# Shaping a nanobody against the Deinococcus protein EHF33_08520

An aspartate on a strand near the C-terminus marks the site on this target, the UPF0225 protein EHF33_08520 from Deinococcus. Other strands and a threonine-bearing loop lie around it. The binder is a nanobody, numbered sequentially along its chain. All structures and changes in binding described here are computed, not measured.

Target sequence: MPPLPFPPFKLCPCNSKQPYAQCCGPRLSGEQPAQTPEALMRSRYSAYVLQDATYLLTTWHPTTRPAELEVGTQPQWLGLNVRRAAGDTVSFTARYQERGVRRELRERSTFVQESGKWFYLDGVEG

Starting nanobody: QVQLQESGGGLVQAGGSLRLSCAGSGRFSDSNLIAWFRQAPGKEREFVSSILLDGDATVYRDSVKGRFTIARDNAANAVYLQMNSLKPEDTAVYYCAASDLELRKRYWGQGTQVTVSS

A model of the two together, with the target as the first chain:
Amino acid sequence: MPPLPFPPFKLCPCNSKQPYAQCCGPRLSGEQPAQTPEALMRSRYSAYVLQDATYLLTTWHPTTRPAELEVGTQPQWLGLNVRRAAGDTVSFTARYQERGVRRELRERSTFVQESGKWFYLDGVEG
Amino acid sequence: QVQLQESGGGLVQAGGSLRLSCAGSGRFSDSNLIAWFRQAPGKEREFVSSILLDGDATVYRDSVKGRFTIARDNAANAVYLQMNSLKPEDTAVYYCAASDLELRKRYWGQGTQVTVSS
Repeated sequence: MPPLPFPPFKLCPCNSKQPYAQCCGPRLSGEQPAQTPEALMRSRYSAYVLQDATYLLTTWHPTTRPAELEVGTQPQWLGLNVRRAAGDTVSFTARYQERGVRRELRERSTFVQESGKWFYLDGVEG
Repeated sequence: QVQLQESGGGLVQAGGSLRLSCAGSGRFSDSNLIAWFRQAPGKEREFVSSILLDGDATVYRDSVKGRFTIARDNAANAVYLQMNSLKPEDTAVYYCAASDLELRKRYWGQGTQVTVSS
């Protein structure tokens, strides 16, 4: 399925307070790959919002990548709060709504740099 | 629930080698990711290496690639980290961690000290 379109001058879904074209847009397009774990995590959140499965799978480390990823069944994402980004770890809270109920996903994600590129390795609750 | 026990840490001169072992109290599942992390004083804990037990696929942080090797020891129900060409900057407490990718949970060992003197 193709990803959802997003207006380039609208504020980025990742809640960076930057326009999409100046934040995650160049990441998802491939023009400017993420250079830090935080930039990668923010771009992956935007990819979930925009249902960009290809971006999610290609930025997932091959050793931990799921065989398939269903993005069309994703909940309504309500926002991202990056709690801490240090070293190869990013801790964040993502808020979402499922059948009218607001919920939170809290995750500590680990990233790895391989041949100069950052990949998502895995995440745990918390 | 798996309990993890690290061993093999110690003091070694730069250029030397150490082998760390991470033994599980129960059998590791093929869906487990076993990883080594390290933390130097005053620094953030950082990823070192991992092995996915389904197929033994391995990952290394760039700074240890070619010097460190992670592998499964099926006979011992353990994962080891062979550390060669050690440098003073490798000095840290090394932690073994086991995670289940489906459950999104991670279990940690208590850590083992590695000290590399110049």

Each variant is made from the current lead, initially this starting design, and compared with it.

## Ser99→Thr

The binder's Ser99, in CDR3, hydrogen-bonds to target Asp122. True or false: Ser99→Thr would cost some predicted binding?

False; predicted binding improves, and this variant becomes the current lead. Threonine keeps the hydrogen bond, while binder Leu101 loses its packing on target Thr64. The contacts don't explain the gain, though the added methyl may steady the loop.

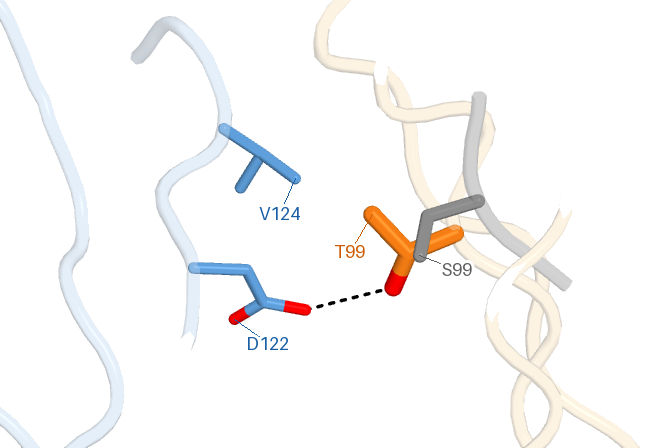
Ser99→Thr beside target Asp122 and Val124, with the old side chain gray, the new one orange and target residues blue. Throughout, dashed lines are the polar contacts of just the one model drawn; the text goes by what most predictions agree on, which may be fewer bonds.

## Lys105→Glu

Lys105, in CDR3, only grazes target Val124. If we introduce Lys105→Glu, should we expect improvement?

No, expect no meaningful change, so the lead stands. Glutamate grazes the same valine, and neither charge appears to find a partner.

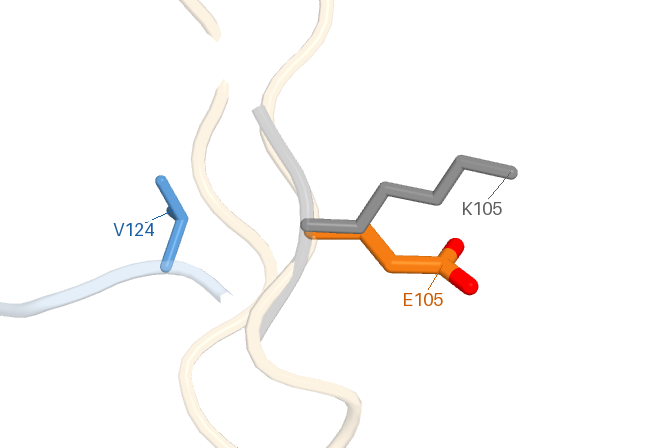
Lys105→Glu beside target Val124.

## Leu101→Asn

CDR3's Leu101 now just brushes target Thr64 and Asp122. Does Leu101→Asn improve predicted recognition?

No, modelled recognition worsens sharply. Asparagine makes no steady target contact. The penalty is large for so light a touch, suggesting that the greasy leucine also supports the loop's shape.

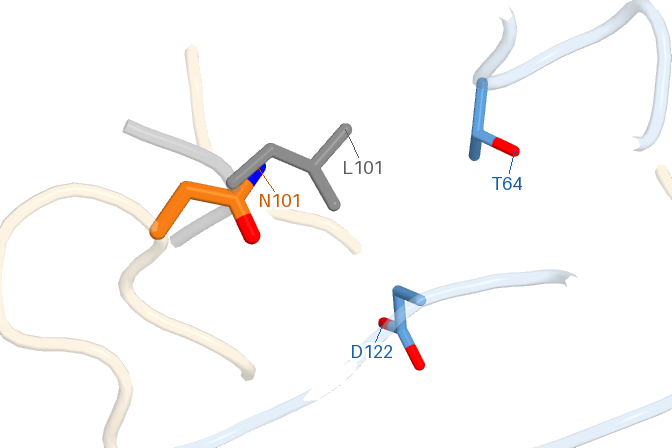
Leu101→Asn near target Thr64 and Asp122.

## Leu52→Tyr and Arg106→Ser

Leu52, in CDR2, grazes target Thr63. The binder's Arg106, in CDR3, forms a salt bridge with target Asp122, hydrogen-bonds to Thr110 and rests on Val124. Does the double variant gain or lose predicted affinity?

It loses heavily, and the model cannot place it reliably. Removing the salt bridge is a plausible cause, but the tyrosine may contribute.

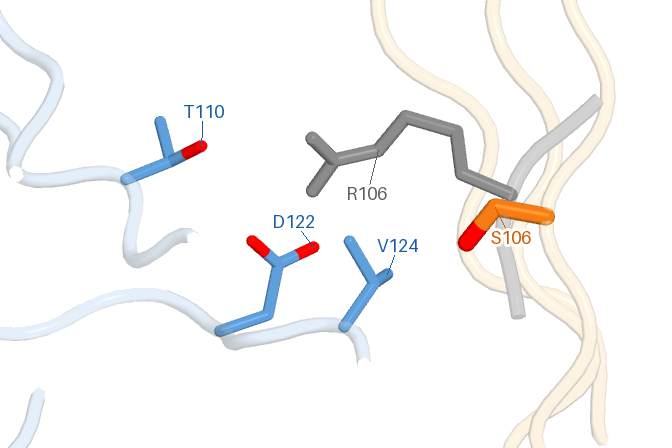
Arg106→Ser laid onto the earlier design's pose, with target Thr110, Asp122 and Val124.

## Ala57→Ser

Ala57, in CDR2, sits against target Thr63. How does predicted affinity change with Ala57→Ser?

It holds steady, and the lead is unchanged. Serine sits against Thr63 too, apparently small enough to fit but gaining nothing from its hydroxyl.

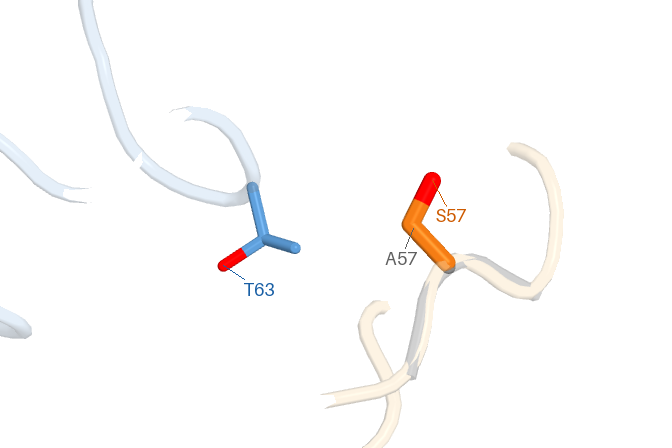
Ala57→Ser beside target Thr63.

## Ala57→His and Arg104→Tyr

Ala57 still rests on target Thr63. CDR3's Arg104 forms a salt bridge with target Glu107, lies against Val124 and Glu125, and pairs backbones with Glu125. True or false: these mutations together would cost predicted binding?

True, a great deal is lost, and no dependable pose emerges. Tyrosine lacks the charge for Glu107, and histidine may crowd Thr63; this variant cannot separate the effects.

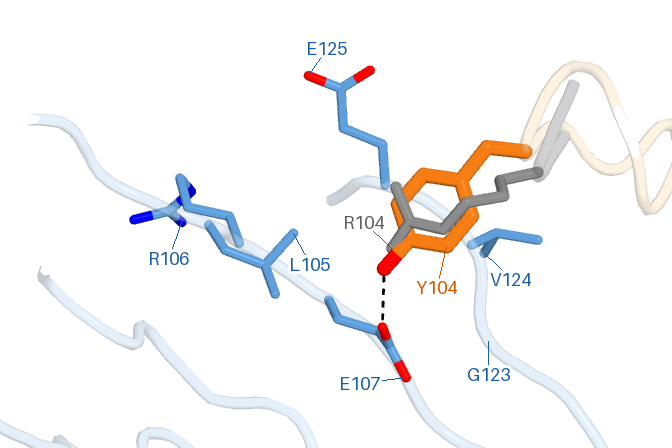
Arg104→Tyr with target residues including Glu107, Val124 and Glu125.

## Leu33→Ile

Leu33, in CDR1, packs against target Thr64 and Leu121. Should we expect Leu33→Ile to improve the binder?

No, expect a decline. Isoleucine merely skims Thr64 and Asp122, and binder Thr99 loses its hydrogen bond to Asp122. Branching nearer the backbone probably fits this surface less well.

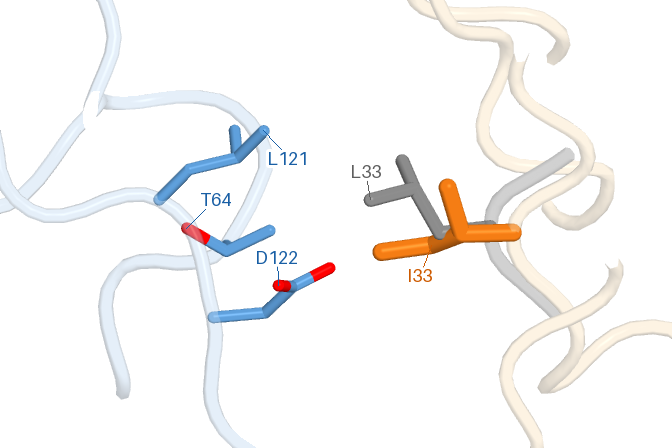
Leu33→Ile with target Thr64, Leu121 and Asp122.

## Leu52→Arg

Leu52 has only its faint contact with target Thr63. Does Leu52→Arg confer better predicted recognition?

Yes, recognition improves in the model, and this becomes the current lead. Arginine hydrogen-bonds to the backbone of Thr63, although binder Arg106 loses its hydrogen bond to target Thr110. A long side chain with a donor at its tip likely supplies what leucine cannot.

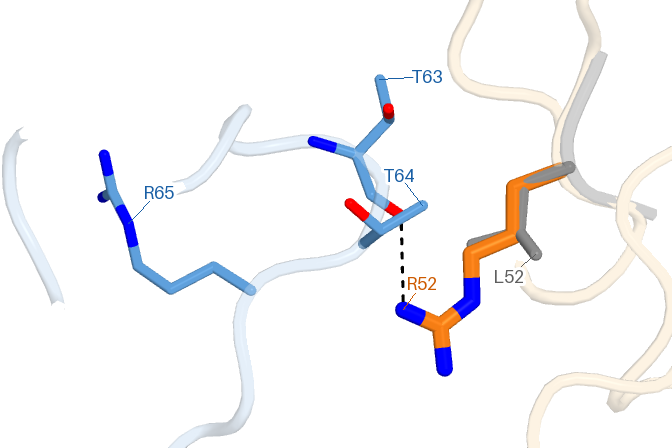
Leu52→Arg beside target Thr63, Thr64 and Arg65.

## Lys105→Glu with Arg52 present

In this lead, Lys105 brushes target Val124 and Glu125. Does Lys105→Glu gain or lose predicted affinity here?

Neither; it is about the same, and lysine stays. Glutamate skims only Val124, again suggesting that charge matters little at this position.

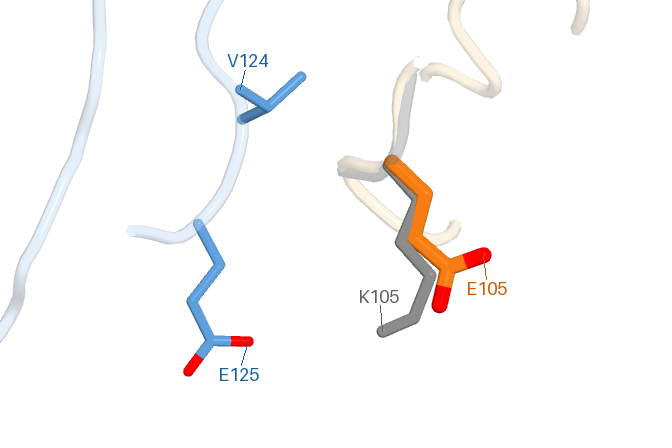
Lys105→Glu near target Val124 and Glu125.

## Leu101→Pro and Lys105→Tyr

Leu101 packs on target Thr64 in this lead, while Lys105 lightly touches Val124 and Glu125. What happens to predicted affinity when both mutate?

It falls steeply, with no trustworthy pose. Proline could distort CDR3, in keeping with Leu101's earlier sensitivity, but the tyrosine cannot be cleared.

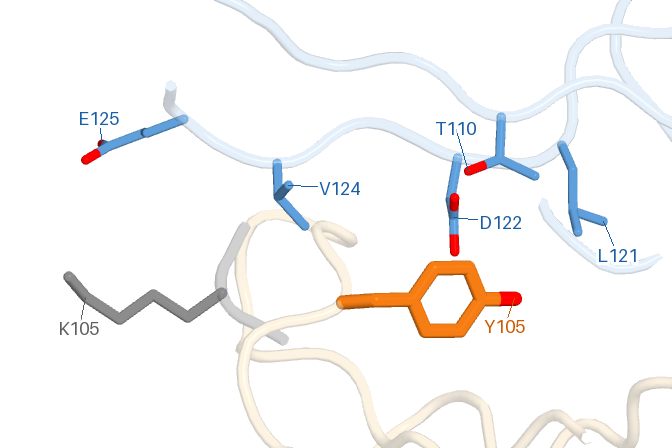
Lys105→Tyr laid onto the earlier design's pose, with target residues including Asp122, Val124 and Glu125.

## Arg104→Ser

Arg104 retains its salt bridge to target Glu107 and its hold on Val124 and Glu125. True or false: Arg104→Ser would cost predicted binding?

True, and the loss is large. Serine only brushes target Gly123, Val124 and Glu125. Even the backbone pairing disappears, so arginine's reach and charge probably hold this part of CDR3 against the strand.

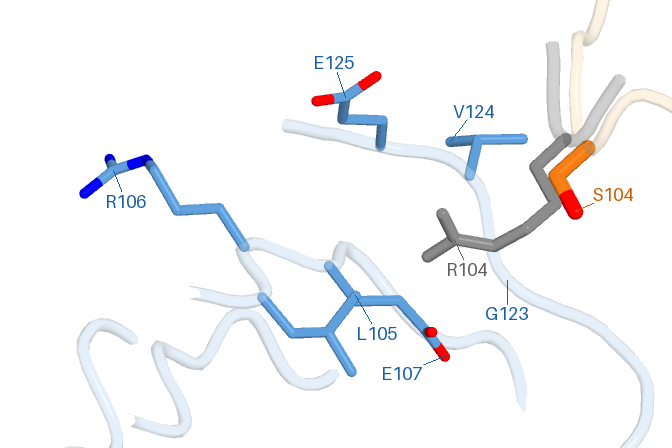
Arg104→Ser with target residues including Glu107, Gly123, Val124 and Glu125.

## Leu53→Trp and Asp56→Gly

Neither of these CDR2 residues touches the target consistently. If we introduce both mutations, should we expect improvement?

Yes, improvement is expected, and both pass into the current lead. The new residues make no steady target contact either, but binder Arg52 now also packs on target Thr63. The loop may settle more favorably, though neither mutation alone can be credited.

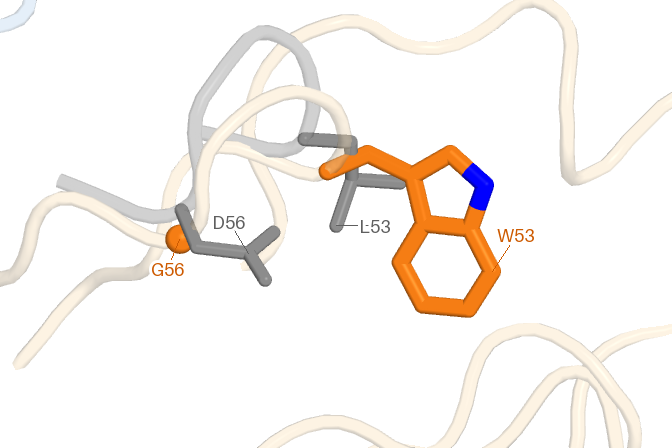
Leu53→Trp and Asp56→Gly, with no target residue close enough to be drawn.

## Arg106→Gln

The binder's Arg106 pairs with target Asp122 and lies on Val124. Does Arg106→Gln improve predicted recognition?

No, it becomes far worse in the model. Glutamine finds no steady contact, the pose shifts, and binder Asp62 loses its backbone hydrogen bond with target Gln113. Since glutamine is polar but neutral, the salt bridge probably anchors the nanobody's position.

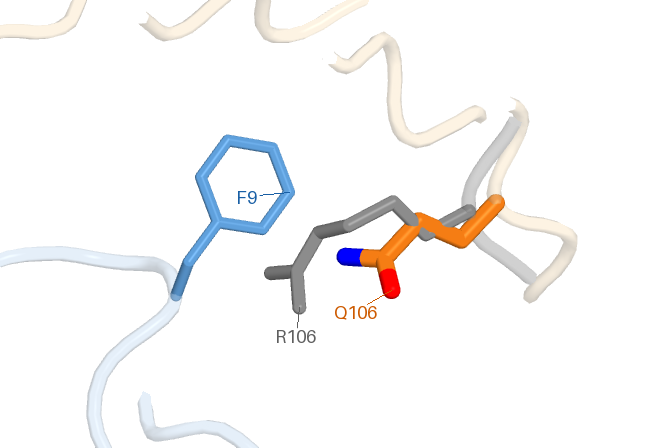
Arg106→Gln near target Phe9, with the old binder laid onto the new pose.

## Val59→Tyr

Val59, in CDR2, nestles against target His61, Thr63 and Val112. Does Val59→Tyr gain or lose predicted affinity?

It loses a great deal. Tyrosine packs on His61, Val112 and Glu114 and hydrogen-bonds to the Gln113 backbone, but leaves Thr63. Binder Asp62 meanwhile loses its contacts with target Gln113, Glu114 and Gly116. The bulky ring seems to win its contacts at Asp62's expense.

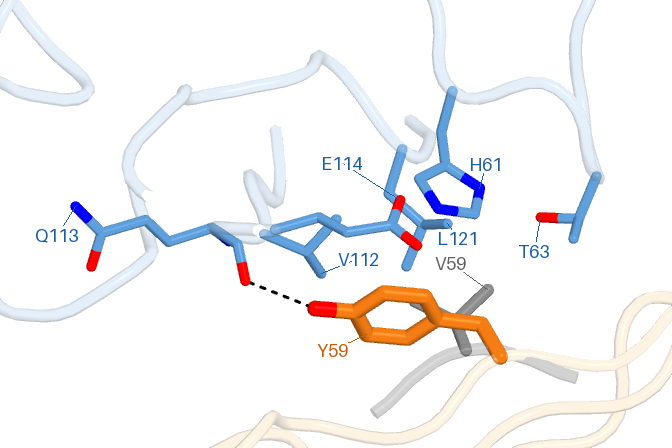
Val59→Tyr with target residues including His61, Thr63, Val112, Gln113 and Glu114.

## Thr99→Leu and Leu101→Gly

Thr99 now only grazes target Asp122 and Val124, while Leu101 rests on Thr64. How does predicted affinity respond to these two mutations?

It drops sharply, and the complex cannot be modelled with confidence. Glycine removes the side chain that meets Thr64, and leucine puts nonpolar bulk near Asp122. Either could be responsible.

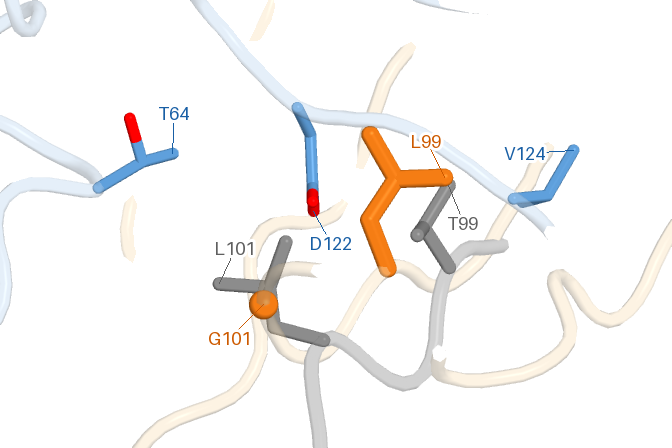
Thr99→Leu and Leu101→Gly with target Thr64, Asp122 and Val124.

## What this target wants

The best design carries Leu52→Arg, Leu53→Trp, Asp56→Gly and Ser99→Thr. It is predicted to bind far better than the start, with a confidently modelled interface.

Final nanobody: QVQLQESGGGLVQAGGSLRLSCAGSGRFSDSNLIAWFRQAPGKEREFVSSIRWDGGATVYRDSVKGRFTIARDNAANAVYLQMNSLKPEDTAVYYCAATDLELRKRYWGQGTQVTVSS

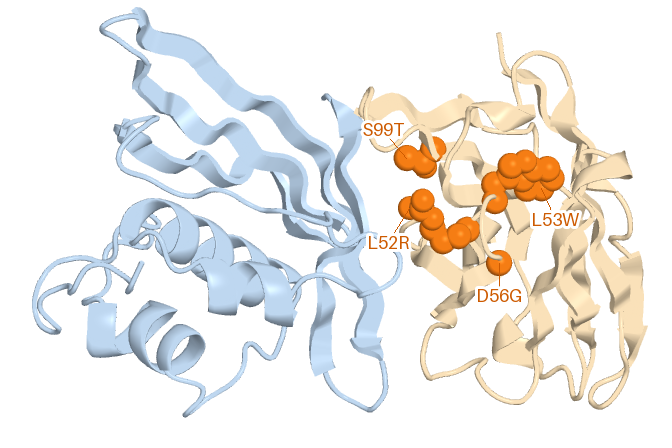
The final complex, with the target pale blue, the binder pale orange and side chains that differ from the start as orange spheres.

The predictions favor long, positive side chains in CDR3: binder Arg104 for target Glu107 and the Val124–Glu125 strand, and binder Arg106 for target Asp122. At the target's Thr63–Thr64 loop, they favor Arg52 as a hydrogen-bond donor, a small residue at 57, compact Val59, and leucines at 33 and 101. Threonine is preferred to serine at 99, and Trp53 with Gly56 helps as a pair. Position 105 accepts either charge.

The framework contributes too, though it is never mutated here. Binder Glu44 forms a salt bridge with target Arg84, Phe37 covers Thr110, Phe47 covers Val112 and Leu121, and Asp62 grips the stretch from Gln113 to Gly116.

The predictions argue against neutral replacements for Arg104 or Arg106, isoleucine at 33, giving up Leu101, and a bulky ring at 59, where a new hydrogen bond does not repay the contacts lost nearby.